# Design review: a nanobody against Listeria PTS lactose/cellobiose transporter subunit IIA

A phenylalanine projects from a helix of the target, subunit IIA of the Listeria PTS lactose/cellobiose transporter, and the starting nanobody gathers its CDR loops around that ring. All structures and binding outcomes here are computed, and none has been measured.

Target sequence: MEGTELQSFKIISSAGDASSLFLKAVQHAEKSEFAEAEACIEQANQSLREAHHVQTSLIQEEANGSSKELSLLLIHAQDHLMNAFVYSDLVKSVLNLYKRLDEK

Starting nanobody: QVQLQESGGGLVQPGGSLRLSCAASGFWIDTGVMGWVRQAPGEGREWVSAINGMKGLTYYADSVKGRFTIARDNVKNTLYLLMDSLKSDDTAVYYCARVEIGKMMDIDDIDYWGQGTQVTVSS

Predicted structure:
């Protein structure tokens, strides 16, 4: 069973990667590079799924009575994960707005 | 092509020091996650230390905290593990490992490994 520091490192790394890729997707959309934007979103969602997998494991361990000690690093990791989820929800709408702006 | 080449292992007495190097090619080490995984005789592989790409956040296993330091040189594209105050329990093969962006860090899922370098700590 992995310690909370390794789990926190995994979440921060994967959620951070996801957030950076979501922002890159918006930059592509601003230039009407929609295929590139969609590719960035796919990669971002893959990183987000990996971060979420680690979080799901933590929740399952607590539900099974094997809770872990809370730390500021783990709390910080959850902040990164939640931010990445928010970006995931919004980025598709931003992409659609740019596509509509290119329509006549 | 991704390649990882470890060096710097050897025989050392307890309390001694070693510096492991991992020369990387085919990618830049400031992307994704780079780290060191070790395997002691008869045991499974475990993460010893890792560093994430652009942010530089580091991880150390409890057994090596305060004794080992991970570092990277982006100009030489080389990852290091500075090992101080070595103990017999540190005896293992040490592997450099690469986790690409969007890939899992679980050891069974890692695609890129070096060949390993032996570290032996004995009196």
């Amino acid at each position: 069973m992995e310690g909370t520091e390794l789990q926190s490192f995994k979440i921060i790394s994967s959620a951070g990667d996801a957030s950076s890729l979501f922002l890159k997707a918006v930059q592509h959309a601003e230039k009407s590079e929609f295929a590139e934007a969609e590719a960035c979103i796919e990669q971002a969602n893959q990183s987000l799924r990996e971060a979420h997998h680690v979080q799901t494991s933590l929740i399952q361990e607590e539900a099974n009575g094997s809770s872990k000690e809370l730390s500021l690093l783990l709390i910080h990791a959850q902040d990164h994960l939640m931010n990445a989820f928010v970006y995931s929800d919004l980025v598709k709408s931003v992409l659609n707005l740019y596509k509509r702006l290119d329509e006549k | 092509q991704v390649q990882l080449q470890e060096s710097g292992g050897g025989l050392v007495q307890p309390g001694g020091s070693l510096r492991l190097s991992c020369a990387a090619s085919g990618f830049w080490i400031d992307t994704g996650v780079m780290g060191w995984v070790r395997q002691a005789p008869g045991e499974g592989r475990e993460w010893v230390s890792a560093i994430n790409g652009m942010k530089g956040l580091t991880y150390y296993a409890d057994s090596v905290k305060g004794r080992f330091t991970i570092a990277r040189d982006n100009v030489k594209n080389t990852l290091y593990l500075l090992m101080d105050s070595l103990k017999s329990d540190d005896t293992a093969v040490y592997y450099c490992a690469r986790v690409e962006i969007g890939k899992m860090m679980d050891i069974d899922d890692i695609d890129y490994w070096g060949q390993g370098t032996q570290v032996t700590v004995s009196s």

Numbering is sequential along each chain. The phenylalanine is target F9, surrounded by binder V33, A50, N52, L57, Y59 and M105. Each mutant is compared with the baseline, the best design up to that point.

## V33→Q

In the V33→Q mutant, predicted recognition of the target is poorer than in the baseline. V33, in CDR1, rests against target F9. The mutant has no reliable pose, but a longer, polar glutamine plausibly suits the ring less well than compact valine.

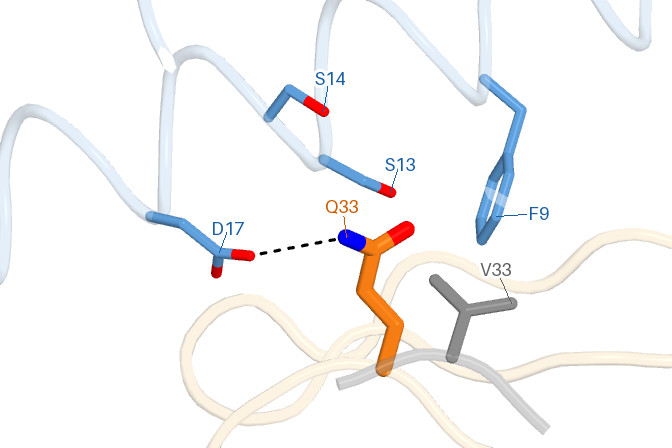
V33→Q beside target F9, S13 and D17, with the old side chain gray, the new one orange and target residues blue. The close-ups each come from a single predicted structure, whose polar contacts are dashed; only those that persist from model to model count as bonds in the text.

## M54→N

With M54→N, the modelled association with the target seems to improve. M54, in CDR2, has no stable partner, while asparagine grazes target G16, D17 and S20. A small amide may suit this polar patch, though such light contact explains little. The swap is kept.

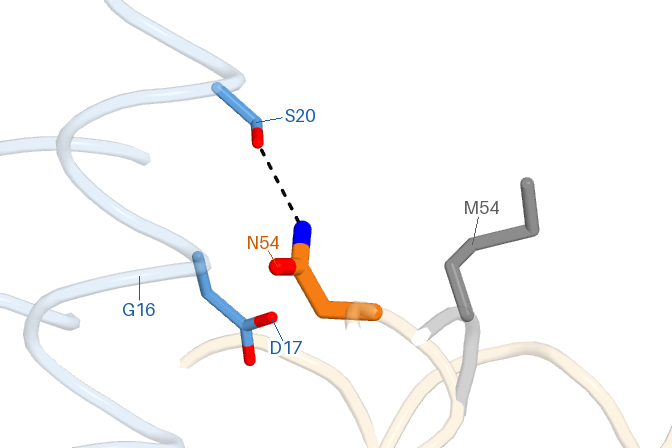
M54→N near target G16, D17 and S20.

## N52→L

With N52→L, predicted binding weakens sharply. N52, in CDR2, lies against target F9 and hydrogen-bonds to S13. Leucine is similar in size but its side chain cannot form that bond, a likely cause of the loss, although the mutant's placement is uncertain.

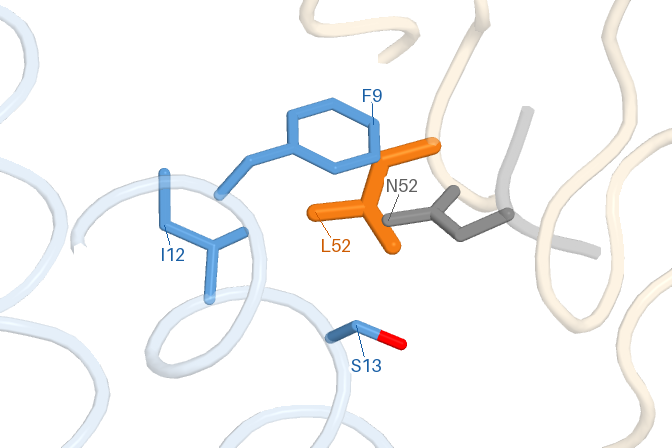
N52→L beside target F9, I12 and S13.

## G102→Q

When G102→Q is applied, contact with the target is expected to weaken greatly. The backbone of G102, in CDR3, hydrogen-bonds to target S47. So close an approach may leave no room for a side chain, and no dependable pose emerges with glutamine.

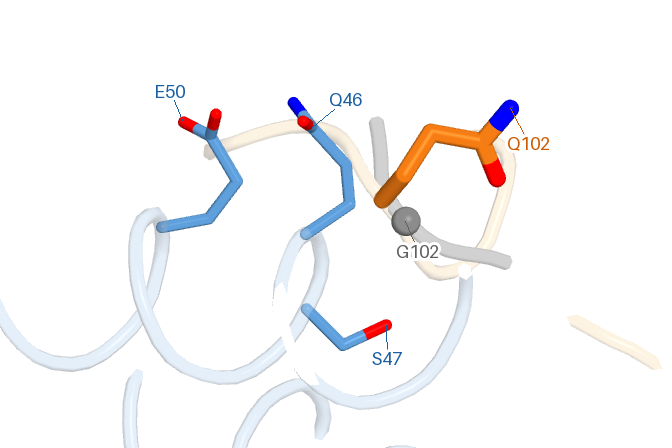
G102→Q laid onto the baseline pose, with target Q46, S47 and E50.

## M104→G/M105→F

M104→G/M105→F is predicted to leave the nanobody binding far less tightly. In CDR3, M104 leans on target E50, and M105 on target F9 and K10. The mutant cannot be placed reliably, and this pair alone cannot separate removing one side chain from stiffening the other.

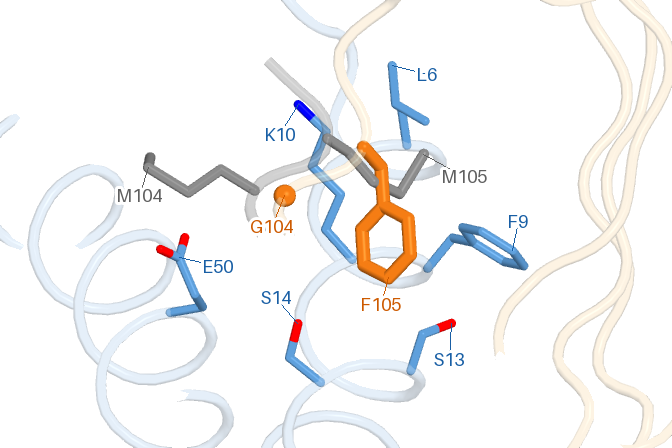
M104→G/M105→F with target F9, K10 and E50.

## M105→W

In the M105→W mutant, computed recognition is poorer than in the baseline. Flexible methionine fits against both target F9 and K10. A broad, rigid indole probably cannot follow that contour, though its own contacts remain unresolved.

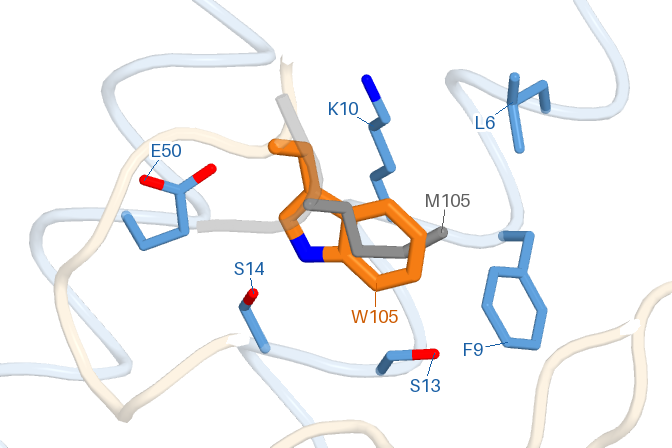
M105→W beside target L6, F9 and K10.

## G102→Y

With G102→Y, the modelled association seems to deteriorate severely. Glycine's backbone bond to target S47 gives way to an uncertain pose. As with glutamine, crowding is a reasonable inference.

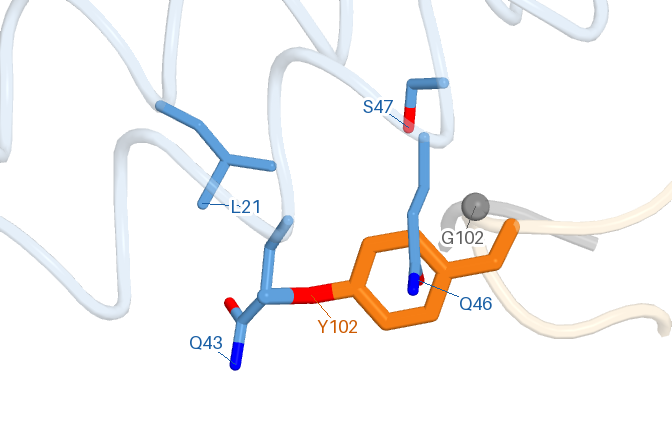
G102→Y near target L21, Q43, Q46 and S47.

## G102→P/M104→G

With G102→P/M104→G, predicted binding falls steeply. The swaps alter the binder residues that meet target S47 and E50, and no clear arrangement replaces those contacts. Proline restricts the backbone and lacks an amide hydrogen, which could disrupt the loop, but its effect is not isolated.

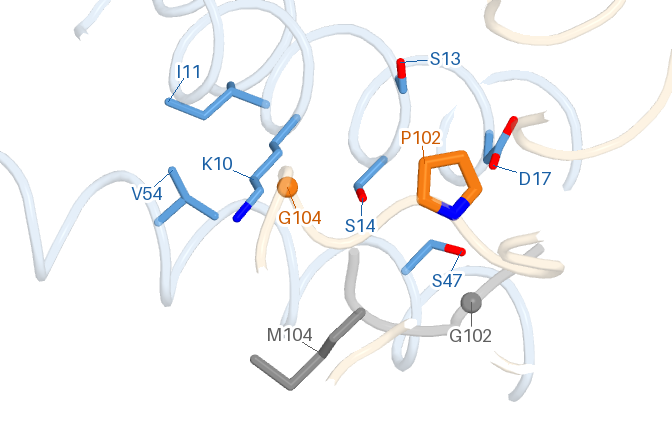
G102→P/M104→G laid onto the baseline pose, with target K10, S14, D17 and S47.

## I101→R/M105→F

When I101→R/M105→F is applied, contact with the target is expected to weaken markedly. In the baseline's CDR3, I101 sits against target D17, and M105 against target F9 and K10. Arginine could in principle pair with the aspartate, but no trustworthy pose supports this. Either swap could be responsible.

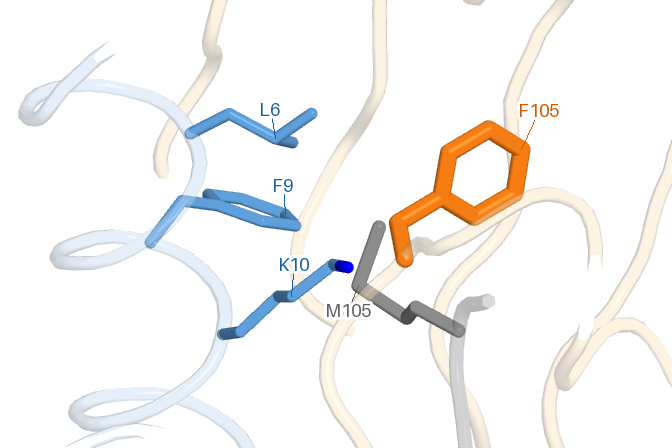
M105→F laid onto the baseline pose, with target L6, F9 and K10.

## Y59→I/I101→Y

By prediction, Y59→I/I101→Y leaves the nanobody binding much less tightly. Y59, in CDR2, spans target E5, L6 and F9, while binder I101 meets target D17. Isoleucine may cover too little at the first site, or tyrosine may crowd the second; the geometry is too uncertain to tell.

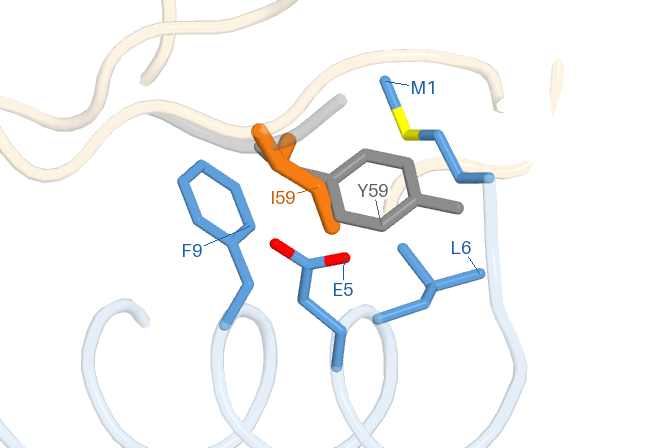
Y59→I beside target E5, L6 and F9.

## G102→N

In the G102→N mutant, predicted recognition is far poorer than in the baseline, with no settled pose. Even a modest polar residue fares badly, like glutamine and tyrosine. The approach to target S47 appears to need glycine's small size or backbone freedom.

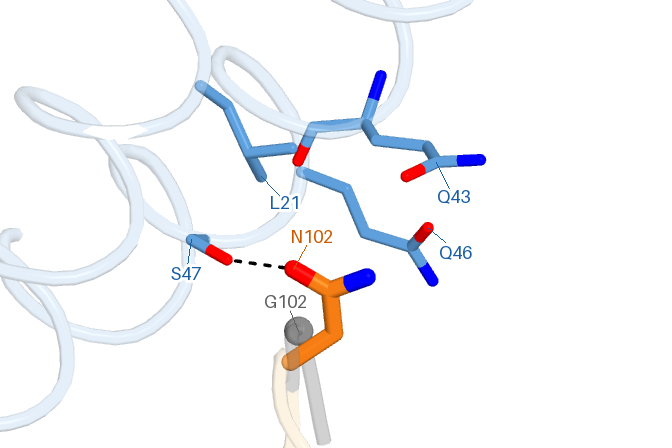
G102→N near target L21, Q43, Q46 and S47.

## K55→E

With K55→E, the computed association seems to improve. K55, in CDR2, makes no lasting contact, whereas glutamate lies against target H76 and H80 and hydrogen-bonds to both. A carboxylate can accept bonds from histidine, which plausibly explains the gain.

Elsewhere, binder N54 gains a hydrogen bond to the backbone of target I12, and the binder's G102 backbone bonds to target S14 and D17. Binder D106 loses its salt bridge to target K10 but also escapes the like charge of target E2. The swap joins N54 in the baseline.

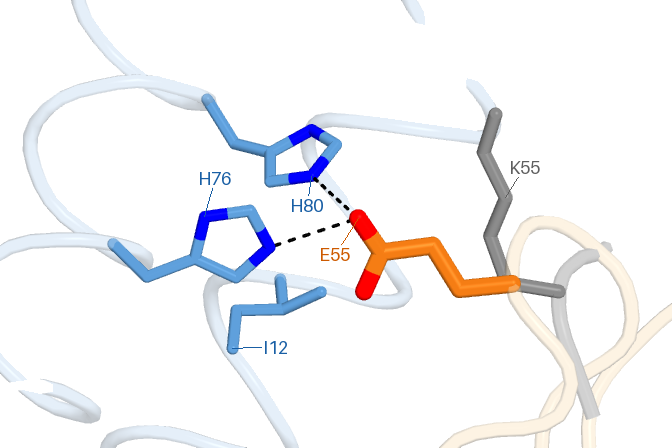
K55→E with target I12, H76 and H80.

## M104→G

With M104→G, predicted binding improves. In the current baseline, M104 touches target K10, S14, E50 and V54 and makes a backbone hydrogen bond to K10; glycine only brushes E50. Binder D106 regains its salt bridge, and binder N54 bonds to the backbone of target S13. Binder E55 loses its packing against target H80, and G102 its bonds to target S14 and D17.

These mixed changes do not clearly explain the gain, though a more flexible CDR3 may settle more easily. The swap is kept. It also casts suspicion on M105→F and G102→P in the earlier pairs, although their baseline differs.

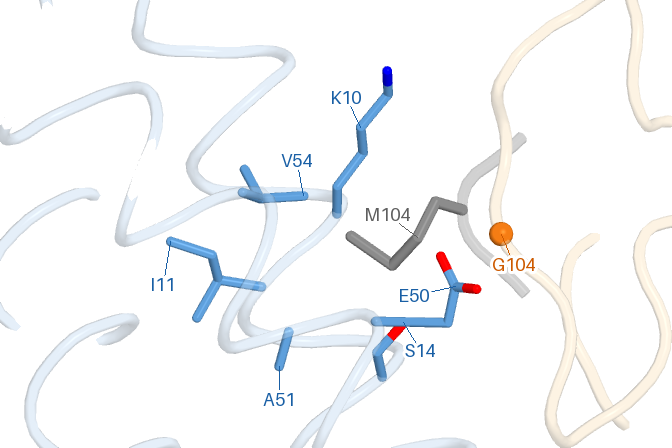
M104→G among target K10, S14, E50 and V54.

## E55→S/Y59→K

When E55→S/Y59→K is applied, modelled contact with the target weakens drastically. Serine may fall short of target H76 and H80, which glutamate reaches, and lysine gives up the aromatic cover over target E5, L6 and F9. The pose is unresolved, and neither swap is tested alone.

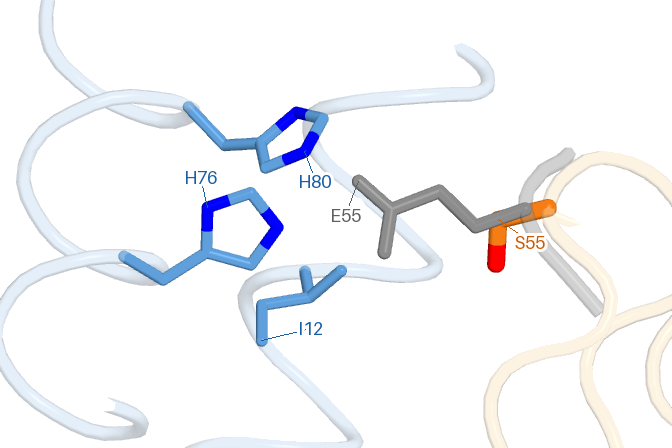
E55→S laid onto the baseline pose, with target I12, H76 and H80.

## A50→I

A50→I is expected to leave the nanobody binding less tightly. Both side chains at this CDR2 position touch target F9. With isoleucine, binder N52 and M105 gain packing against target S13, but binder V33 loses F9. The extra bulk seems to disturb the pocket around the ring.

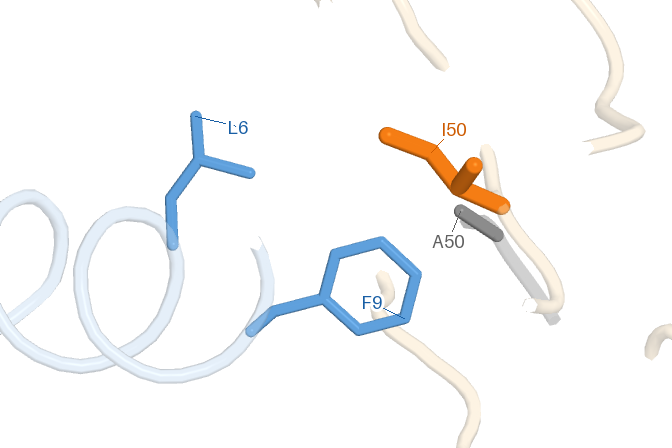
A50→I beside target L6 and F9.

## N54→Y/E55→D

In the N54→Y/E55→D mutant, predicted recognition is improved over the baseline. N54 touches target G16 and hydrogen-bonds to D17 and the S13 backbone; tyrosine instead lies against target G16 and H80. The shorter D55 gives up glutamate's histidine bonds and only skims target I12, while binder N52 gains packing against target S13.

Glycine leaves an open patch on a helix, and covering it with a ring may outweigh the lost bonds, though neither swap can be credited separately. Both are carried forward.

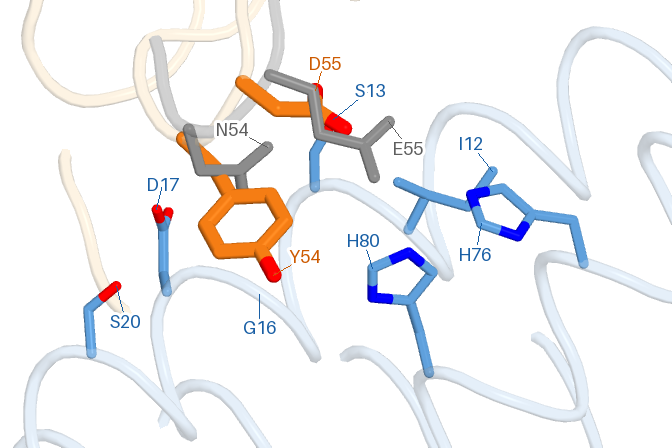
N54→Y/E55→D with target I12, G16, D17, H76 and H80.

## Y54→N/K103→G

With Y54→N/K103→G, the modelled association seems to deteriorate sharply. Tyrosine's packing against target G16 and H80 dwindles to faint contact with G16, D17 and S20. CDR3 position 103 grazes target S14 and E50 either way, but binder D109 now sits near the like-charged E50. Lost packing and new repulsion may both contribute.

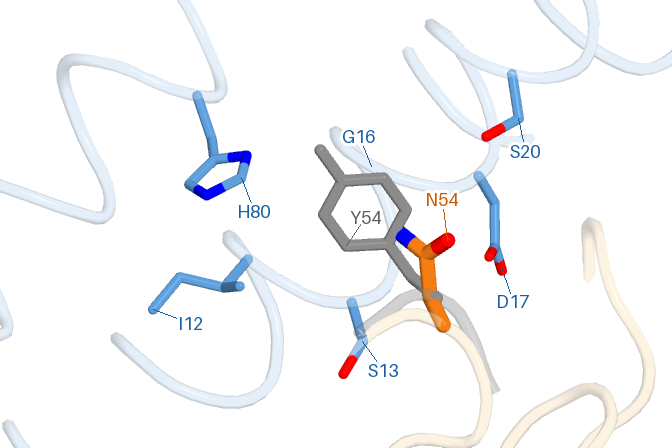
Y54→N near target G16, D17, S20 and H80.

## K103→H/G104→Y

With K103→H/G104→Y, predicted binding weakens greatly. Histidine keeps lysine's marginal contact with target E50 but loses S14. Tyrosine presses against target E50 and H53, where glycine hardly reaches E50. The added contact does not explain the drop; losing a positive charge or loop flexibility might.

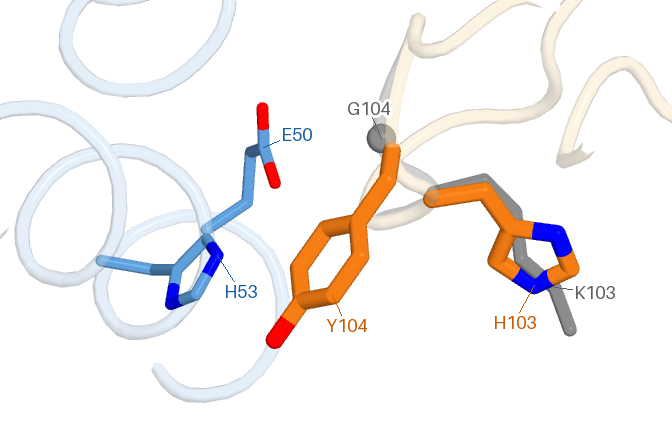
K103→H/G104→Y beside target E50 and H53.

## The resulting design: M54→Y/K55→D/M104→G

The best design of the series carries these swaps and is predicted to bind far better than the start, with a confidently modelled interface.

Final nanobody: QVQLQESGGGLVQPGGSLRLSCAASGFWIDTGVMGWVRQAPGEGREWVSAINGYDGLTYYADSVKGRFTIARDNVKNTLYLLMDSLKSDDTAVYYCARVEIGKGMDIDDIDYWGQGTQVTVSS

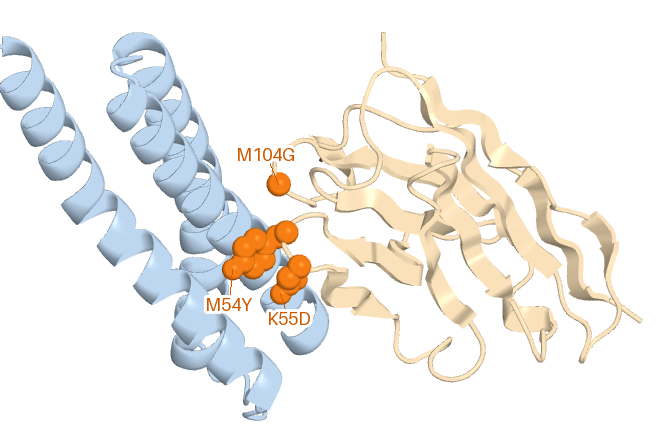
The final complex, with the target pale blue, the binder pale orange and the side chains that differ from the start as orange spheres.

## What this target wants from a binder

The predictions favor a close-fitting pocket around target F9: compact V33 and A50, aliphatic L57, aromatic Y59 and flexible M105, with N52 supplying a hydrogen bond to target S13. Toward target G16 and H80, they favor aromatic Y54 together with an acidic residue at binder position 55.

In CDR3, they favor glycine at 102, whose backbone meets target S47, and glycine at 104. Binder I101 and K103 are prudent to keep, though each is changed only alongside another residue. Salt bridges link binder K65 to target E5 and binder D106 to target K10. Like-charge pairings remain between binder D62 and target E5 and between D106 and target E2, and no swap tests them directly.

The predictions argue against any side chain at binder position 102, leucine at 52, glutamine at 33, added bulk at 50 and large aromatic rings at 105.